The starting design is a 67-residue minibinder whose two helices lie against the target, small ribosomal subunit protein uS9c from Stigeoclonium helveticum.

Starting design: DDEQEKALKSMFASNLKKYKESVERLKASTDPKEKAELRNRIRTTAGTLRKLARALRAVREEKKKQQ

Target: MSQKLYILAKGIGRRKEAVAQVQLLAGSGQFIINGLPANLYLQEDPRSILAIDAPFKQLHVDHSADKDSLQTLDTIVKVQGGGKIGQANAIKLGVARALCEFNGEYRKSLKDSGFLTQDSRIKERRKYGLKKARKAPQYHKR

Predicted complex (target, then binder):
């Protein structure tokens, strides 16, 4: 009968008109785009293939202890809009976001390497610590 | 299937090792900056372990339904 797949993490990436919905699952390291192996979908274009693999390659460097876990993640993508290279860049962002949801330790590495460039909402937030009365306990000078 | 469950078990074991090593390192550390980094690593690794445990339970429960 049909078997239910458990999704470990999700991410959405956008580049120009391209939108990529990325899902990470435990498996054997497959990368599937719109039902096709990624290499076939991207027509063996080296530029596009490098783009979608770049977040994983960065984590292999910065988090080498996780290499075995990262190699067994299946990446399933639904992408639409834009051209193939735009789609590849949207997938790259979606993959990076999904990896951050999967393991929060990856966020610093991916952010420092520029894979999370569209995460500008974090910069707009004002934080003074979380408290219900939200007082600015400025007991002090200045 | 068995491939997904096998991968999840492997991921869980790897992250559990990282978690335990981080806890032991935290106990031995005297550097406040290192301690803060280890606490954050422990927190995020614990989150990852919870996700993997949920996935393992779901895969096993689905297998029981199919039997």
């Amino acid at each position: 009968m049909s078997q239910k797949l458990y999704i470990l993490a999700k991410g959405i990436g956008r580049r120009k008109e391209a939108v990529a919905q990325v899902q990470l699952l435990a498996g054997s390291g497959q990368f599937i785009i719109n039902g096709l192996p990624a290499n076939l979908y991207l027509q063996e274009d080296p530029r596009s293939i490098l783009a979608i693999d770049a977040p994983f390659k960065q984590l292999h460097v910065d988090h080498s202890a996780d290499k075995d876990s990262l190699q067994t993640l299946d990446t399933i993508v639904k992408v639409q809009g834009g051209g193939k290279i735009g789609q590849a860049n949207a997938i790259k962002l979606g993959v990076a976001r999904a990896l951050c949801e999967f393991n929060g330790e990856y966020r610093k590495s991916l952010k420092d390497s520029g894979f999370l460039t569209q995460d500008s909402r974090i910069k707009e937030r004002r934080k003074y610590g979380l408290k219900k009365a939200r007082k600015a306990p400025q007991y002090h000078k200045r | 299937d068995d491939e997904q469950e096998k991968a999840l078990k492997s991921m869980f074991a790897s992250n559990l090792k990282k978690y335990k090593e981080s806890v032991e390192r935290l106990k031995a550390s005297t550097d406040p900056k290192e301690k803060a980094e280890l606490r954050n690593r422990i927190r995020t690794t614990a989150g990852t372990l919870r996700k993997l445990a949920r996935a393992l339970r779901a895969v096993r429960e689905e297998k029981k339904k199919q039997q």

The structures here are computed, so every effect on binding is a prediction rather than a measurement.

On the binder's first helix, Met11 rests against target Ala26, Ser69, Thr72 and Leu73, while Lys18 forms salt bridges with target Asp66 and Glu105. The second helix runs from target Glu105 past Phe102 to Leu8 and Tyr6. Each variant mutates the current lead, initially this design.

## Variant 1

What do R41N and K51M do?

Result: Predicted affinity falls. Binder Asn41 still touches target Glu105 but lacks arginine's salt bridge. Binder Met51 trades a hydrogen bond to the target Glu101 backbone for packing against target Leu8 and Phe102. Either lost polar interaction could be responsible.

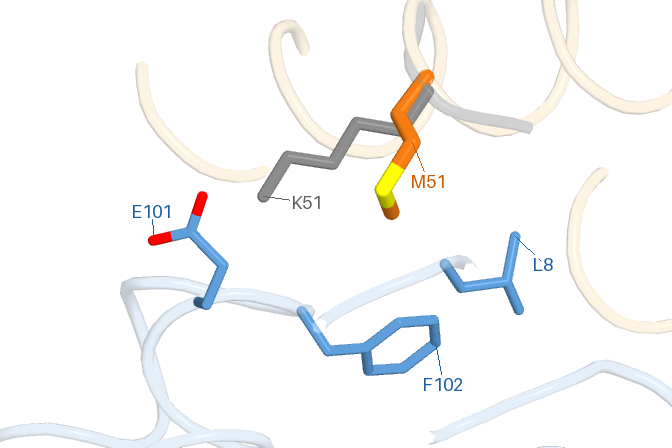
K51M, with the old side chain gray, the new one orange, and target Leu8, Glu101 and Phe102 blue. Here and below, any dashes link polar atoms that lie close in one sampled model; the text follows the consensus of the predictions, so the two can differ.

## Variant 2

How do Q4W, A7T and A55M fare?

Result: The variant is a far poorer predicted binder. Binder Gln4 and Ala7 originally meet target Ala26, and binder Ala55 meets target Tyr6. All three replacements are larger and might crowd the interface, but the model cannot place them reliably.

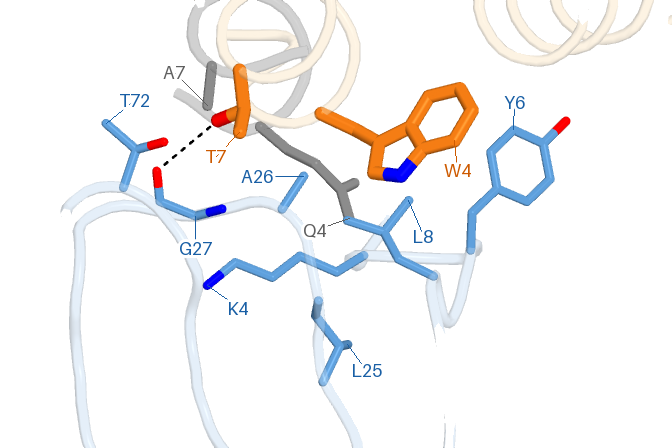
Q4W and A7T with target Tyr6, Ala26 and Gly27.

## Variant 3

Does the charge reversal R54D matter?

Result: Predicted affinity is about unchanged. Either side chain only grazes target Tyr6, suggesting that charge matters little at this peripheral position.

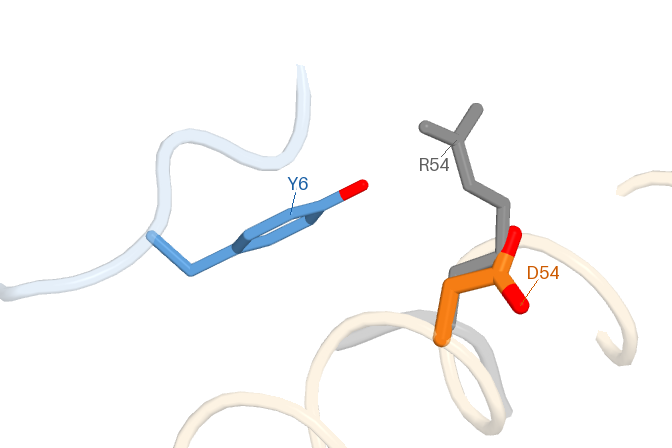
R54D with target Tyr6.

## Variant 4

What follows from S29A and A55G?

Result: The variant is level with the current lead in silico. Binder position 29, in a loop, has no lasting target contact either way. Removing the methyl group of binder Ala55 loosens contact with target Tyr6, apparently at little cost.

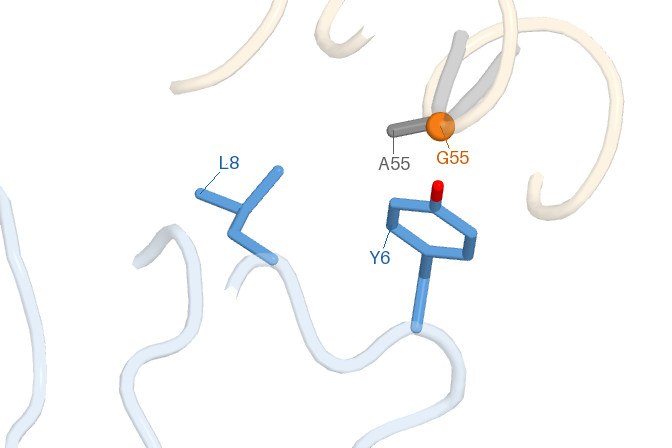
A55G with target Tyr6 and Leu8.

## Variant 5

What happens when S14F accompanies R41N?

Result: Predicted binding stays much the same. Binder Phe14 lies against target Ala65 and Asp66, where serine made little contact, while R41N again removes the salt bridge to target Glu105. The effects may cancel, or both may be small.

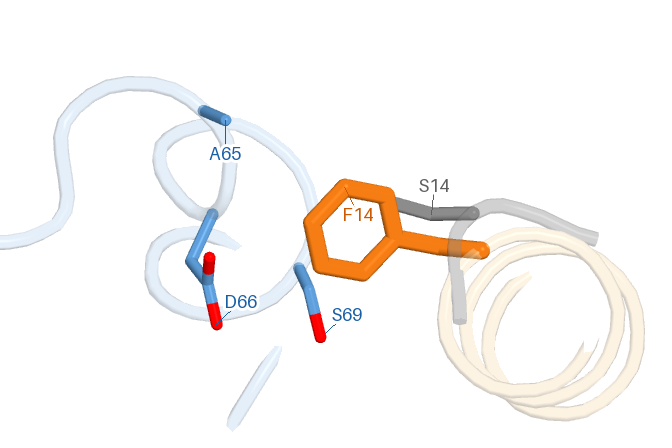
S14F with target Ala65, Asp66 and Ser69.

## Variant 6

What does D1Y do at the binder's tip?

Result: It underperforms in silico. Binder Asp1 has no consistent target partner, and the tyrosine's placement is uncertain, so the contacts leave the loss unexplained.

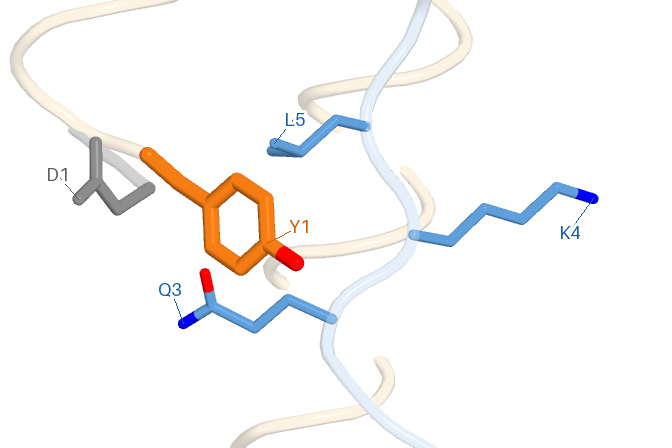
D1Y with target Gln3, Lys4 and Leu5.

## Variant 7

How do M11Q, R41K and A58I perform together?

Result: Predicted affinity falls sharply. The mutations alter three contact sites: binder Met11 around target Ser69, binder Arg41 at target Glu105, and binder Ala58 at target Tyr6. No reliable arrangement emerges, and no single mutation can be blamed.

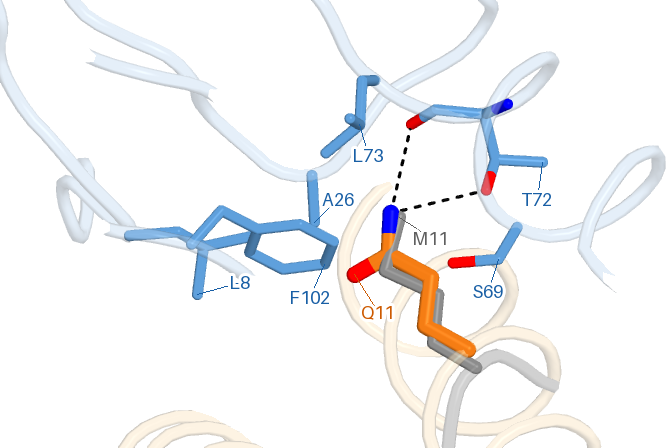
M11Q with target Ala26, Ser69, Thr72 and Leu73.

## Variant 8

What is the effect of N15H?

Result: The variant is a better predicted binder and becomes the current lead. Binder Asn15 only brushes target Asn103, whereas histidine forms a hydrogen bond with target Ser69. Its ring probably carries a nitrogen within reach of a hydroxyl that the shorter asparagine misses.

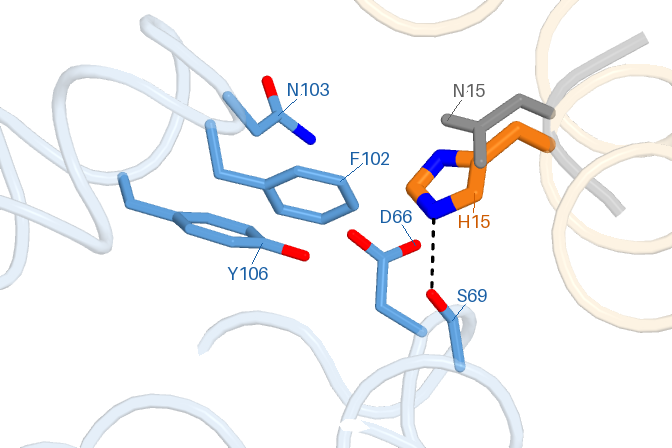
N15H with target Ser69 and Asn103.

## Variant 9

Does R54K make a difference?

Result: It roughly ties by the score and is not kept. Binder Lys54 skims target Tyr6, where arginine has no steady contact in the current lead. Salt bridges appear elsewhere, to target Glu101 and Lys4, without evident benefit.

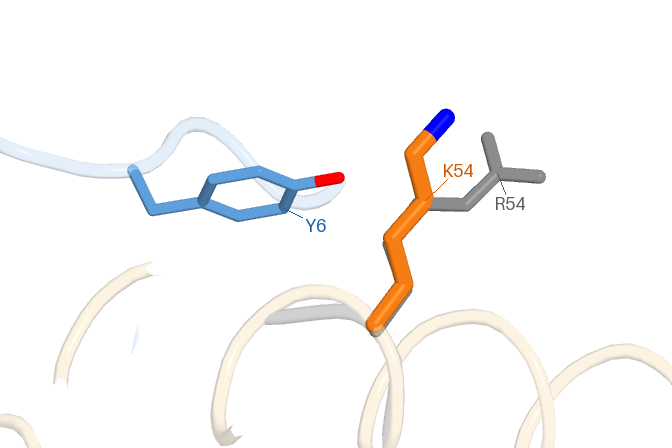
R54K with target Tyr6.

## Variant 10

What comes of the aromatic pair A7F and H15Y?

Result: Predicted affinity holds about steady, and the current lead stays. Binder Tyr15 hydrogen-bonds to target Tyr106 instead of Ser69 and rests against target Asp66, Ser69 and Phe102. Binder Phe7 keeps target Gly27 but exchanges Ala26 for Ser28 and Thr72. Contacts lost along the first helix may offset these additions.

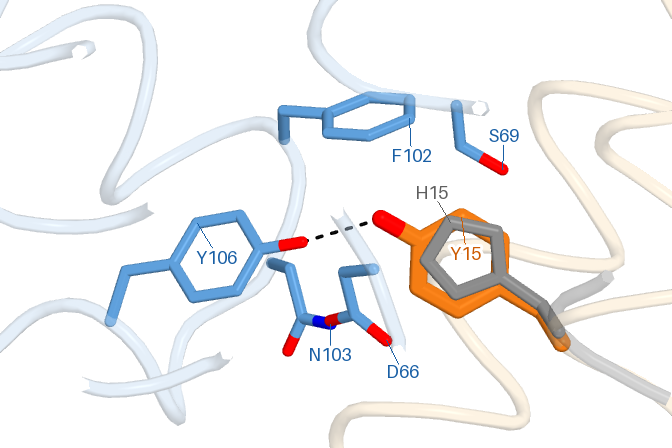
H15Y with target Asp66, Ser69, Phe102 and Tyr106.

## Variant 11

How does M11L fare with the reversion H15N?

Result: The pair is inferior by the score. Binder Asn15 gives up the hydrogen bond to target Ser69, and binder Leu11 loses methionine's contact with target Phe102. Undoing N15H plausibly explains at least part of the decline.

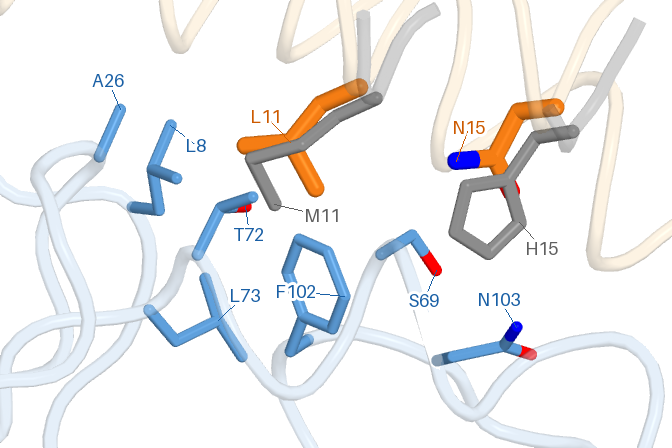
M11L and H15N with target Ser69, Phe102 and Asn103.

## Variant 12

What about M11L with Q4M?

Result: This variant also underperforms in silico. Binder Met4 adds target Tyr6 to its Ala26 contact, but binder Leu11 loses target Ala26 and Leu73, and binder His15 loses its bond to target Ser69. Branched leucine may fit less well than flexible methionine, though it is never tested alone.

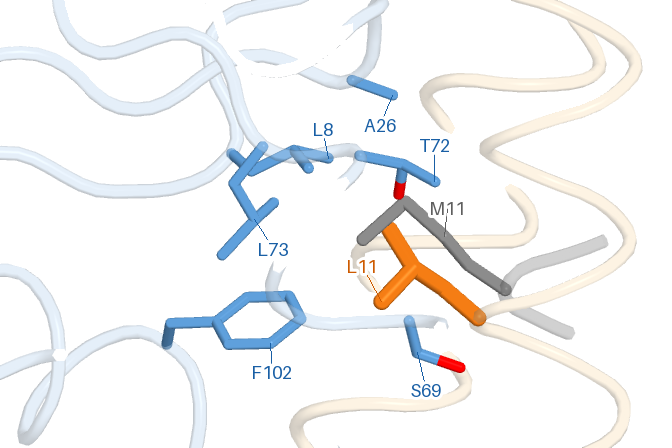
M11L with target Ala26, Ser69 and Leu73.

## Variant 13

What do R41K and T44L change?

Result: Predicted affinity rises greatly, and both mutations are carried forward. Binder Leu44 covers target Gly104 and Glu105, where threonine meets only Gly104. Binder Lys41 stays against target Glu105 without the former salt bridge. Glycine leaves its backbone accessible, so a larger nonpolar neighbor may fit snugly there, although the two mutations' effects are not separated.

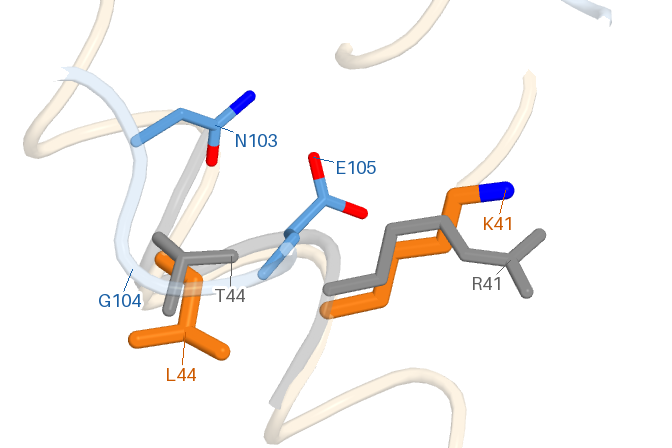
T44L and R41K with target Asn103, Gly104 and Glu105.

## Variant 14

How do M11N, V59Y and E62V compare?

Result: The variant outperforms the current lead in silico and replaces it. Binder Asn11 exchanges methionine's broad packing for hydrogen bonds to target Ser69 and Thr72, whose hydroxyls suit an amide. Binder Tyr59 and Val62 settle against target Tyr6, which their predecessors scarcely reach or miss. Either patch could supply the gain.

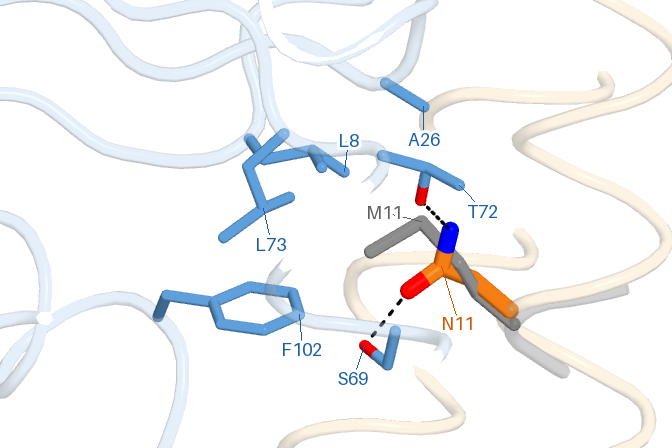
M11N with target Ser69 and Thr72.

## Variant 15

What does R50G do?

Result: Predicted binding is essentially unchanged, and the mutation is not kept. Neither residue holds a target contact. Binder Thr48 loses its hydrogen bond to target Asn103, suggesting that this bond is dispensable.

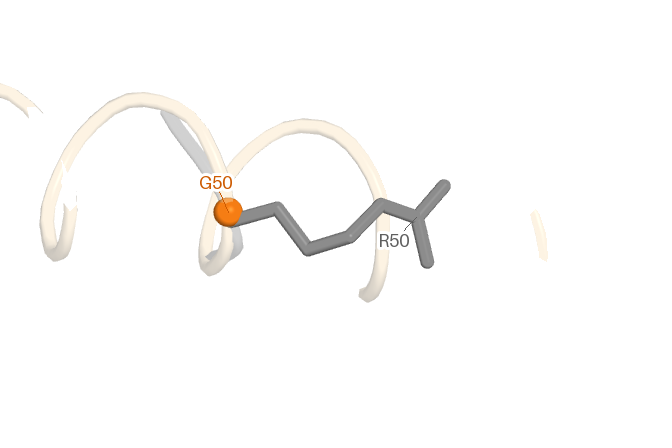
R50G, with no target residue near enough to draw.

## Variant 16

What is the outcome of A7R and L44N?

Result: The variant is far inferior by the score. Binder Arg7 leaves target Ala26 for Ser28 and bonds to the target Gly27 backbone. Binder Asn44 still meets target Gly104 and Glu105, but binder Thr45 and Thr48 lose hydrogen bonds to target Glu105 and Asn103. Burying an amide in place of leucine may be costly, though the arginine could also contribute.

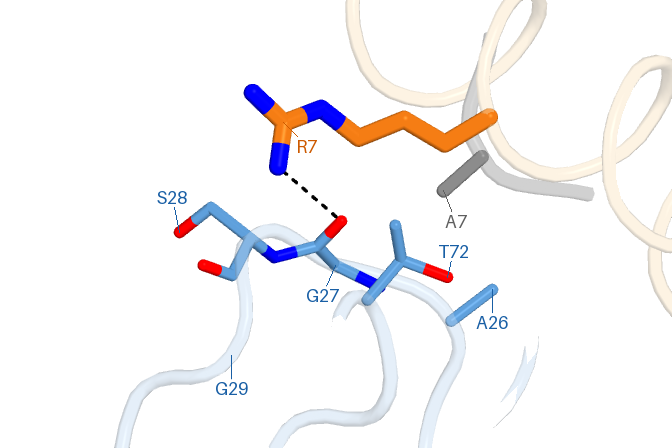
A7R with target Ala26, Gly27 and Ser28.

## Variant 17

What happens with N11M and G47N?

Result: The variant is a poorer predicted binder. Binder Met11 regains broad packing but forfeits the hydrogen bonds to target Ser69 and Thr72. Binder position 47 has no steady target contact either way. This fits a preference for asparagine at binder position 11, although binder Thr45 and Thr48 also lose hydrogen bonds and G47N may play a part.

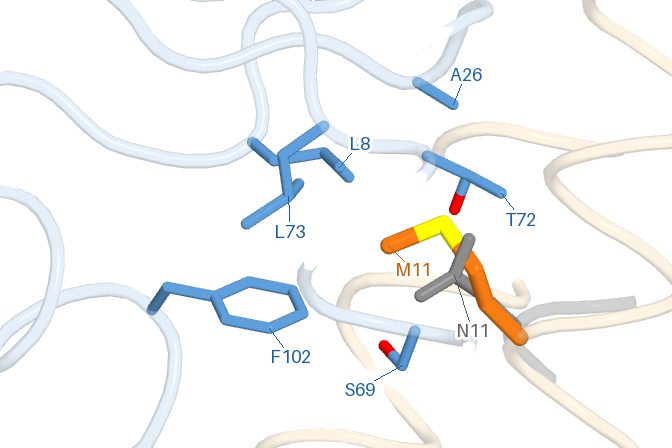
N11M with target Ala26, Ser69, Thr72 and Phe102.

## The final design

The best design is variant 14, a far better predicted binder than the start, with a confidently modelled interface. It carries M11N, N15H, R41K, T44L, V59Y and E62V.

Final design: DDEQEKALKSNFASHLKKYKESVERLKASTDPKEKAELRNKIRLTAGTLRKLARALRAYREVKKKQQ

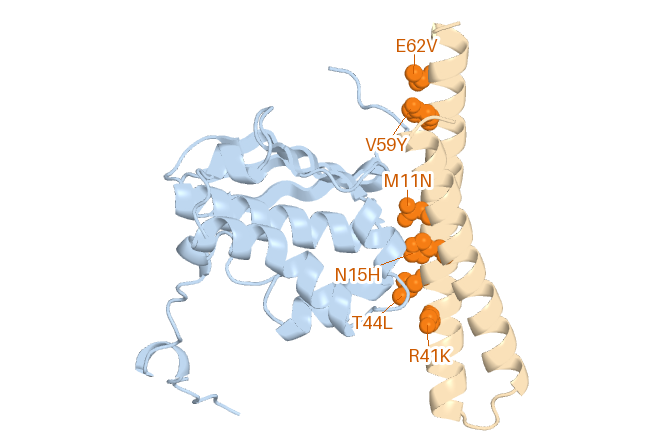
The final complex, with the target pale blue, the binder pale orange and the mutated side chains as orange spheres.

On the binder's first helix, the predictions favor hydrogen-bonding side chains facing target Ser69 and Thr72. Binder His15 is supported by a single mutation, and Asn11 only by combinations. Binder Lys18, never varied, retains its salt bridges to target Asp66 and Glu105.

On the second helix, they favor nonpolar Leu44 together with Lys41 over target Gly104 and Glu105. Binder Thr45 and Thr48 supply hydrogen bonds, Lys51 and Leu52 lie against target Phe102, and binder Tyr59 and Val62 join Ala55 and Ala58 in aromatic and nonpolar packing around target Tyr6.

Binder positions 50 and 54 tolerate the replacements tried. The predictions disfavor tyrosine at binder position 1 and combinations containing leucine or glutamine at 11, Arg7 with Asn44, or added bulk at 4, 7 and 55 together.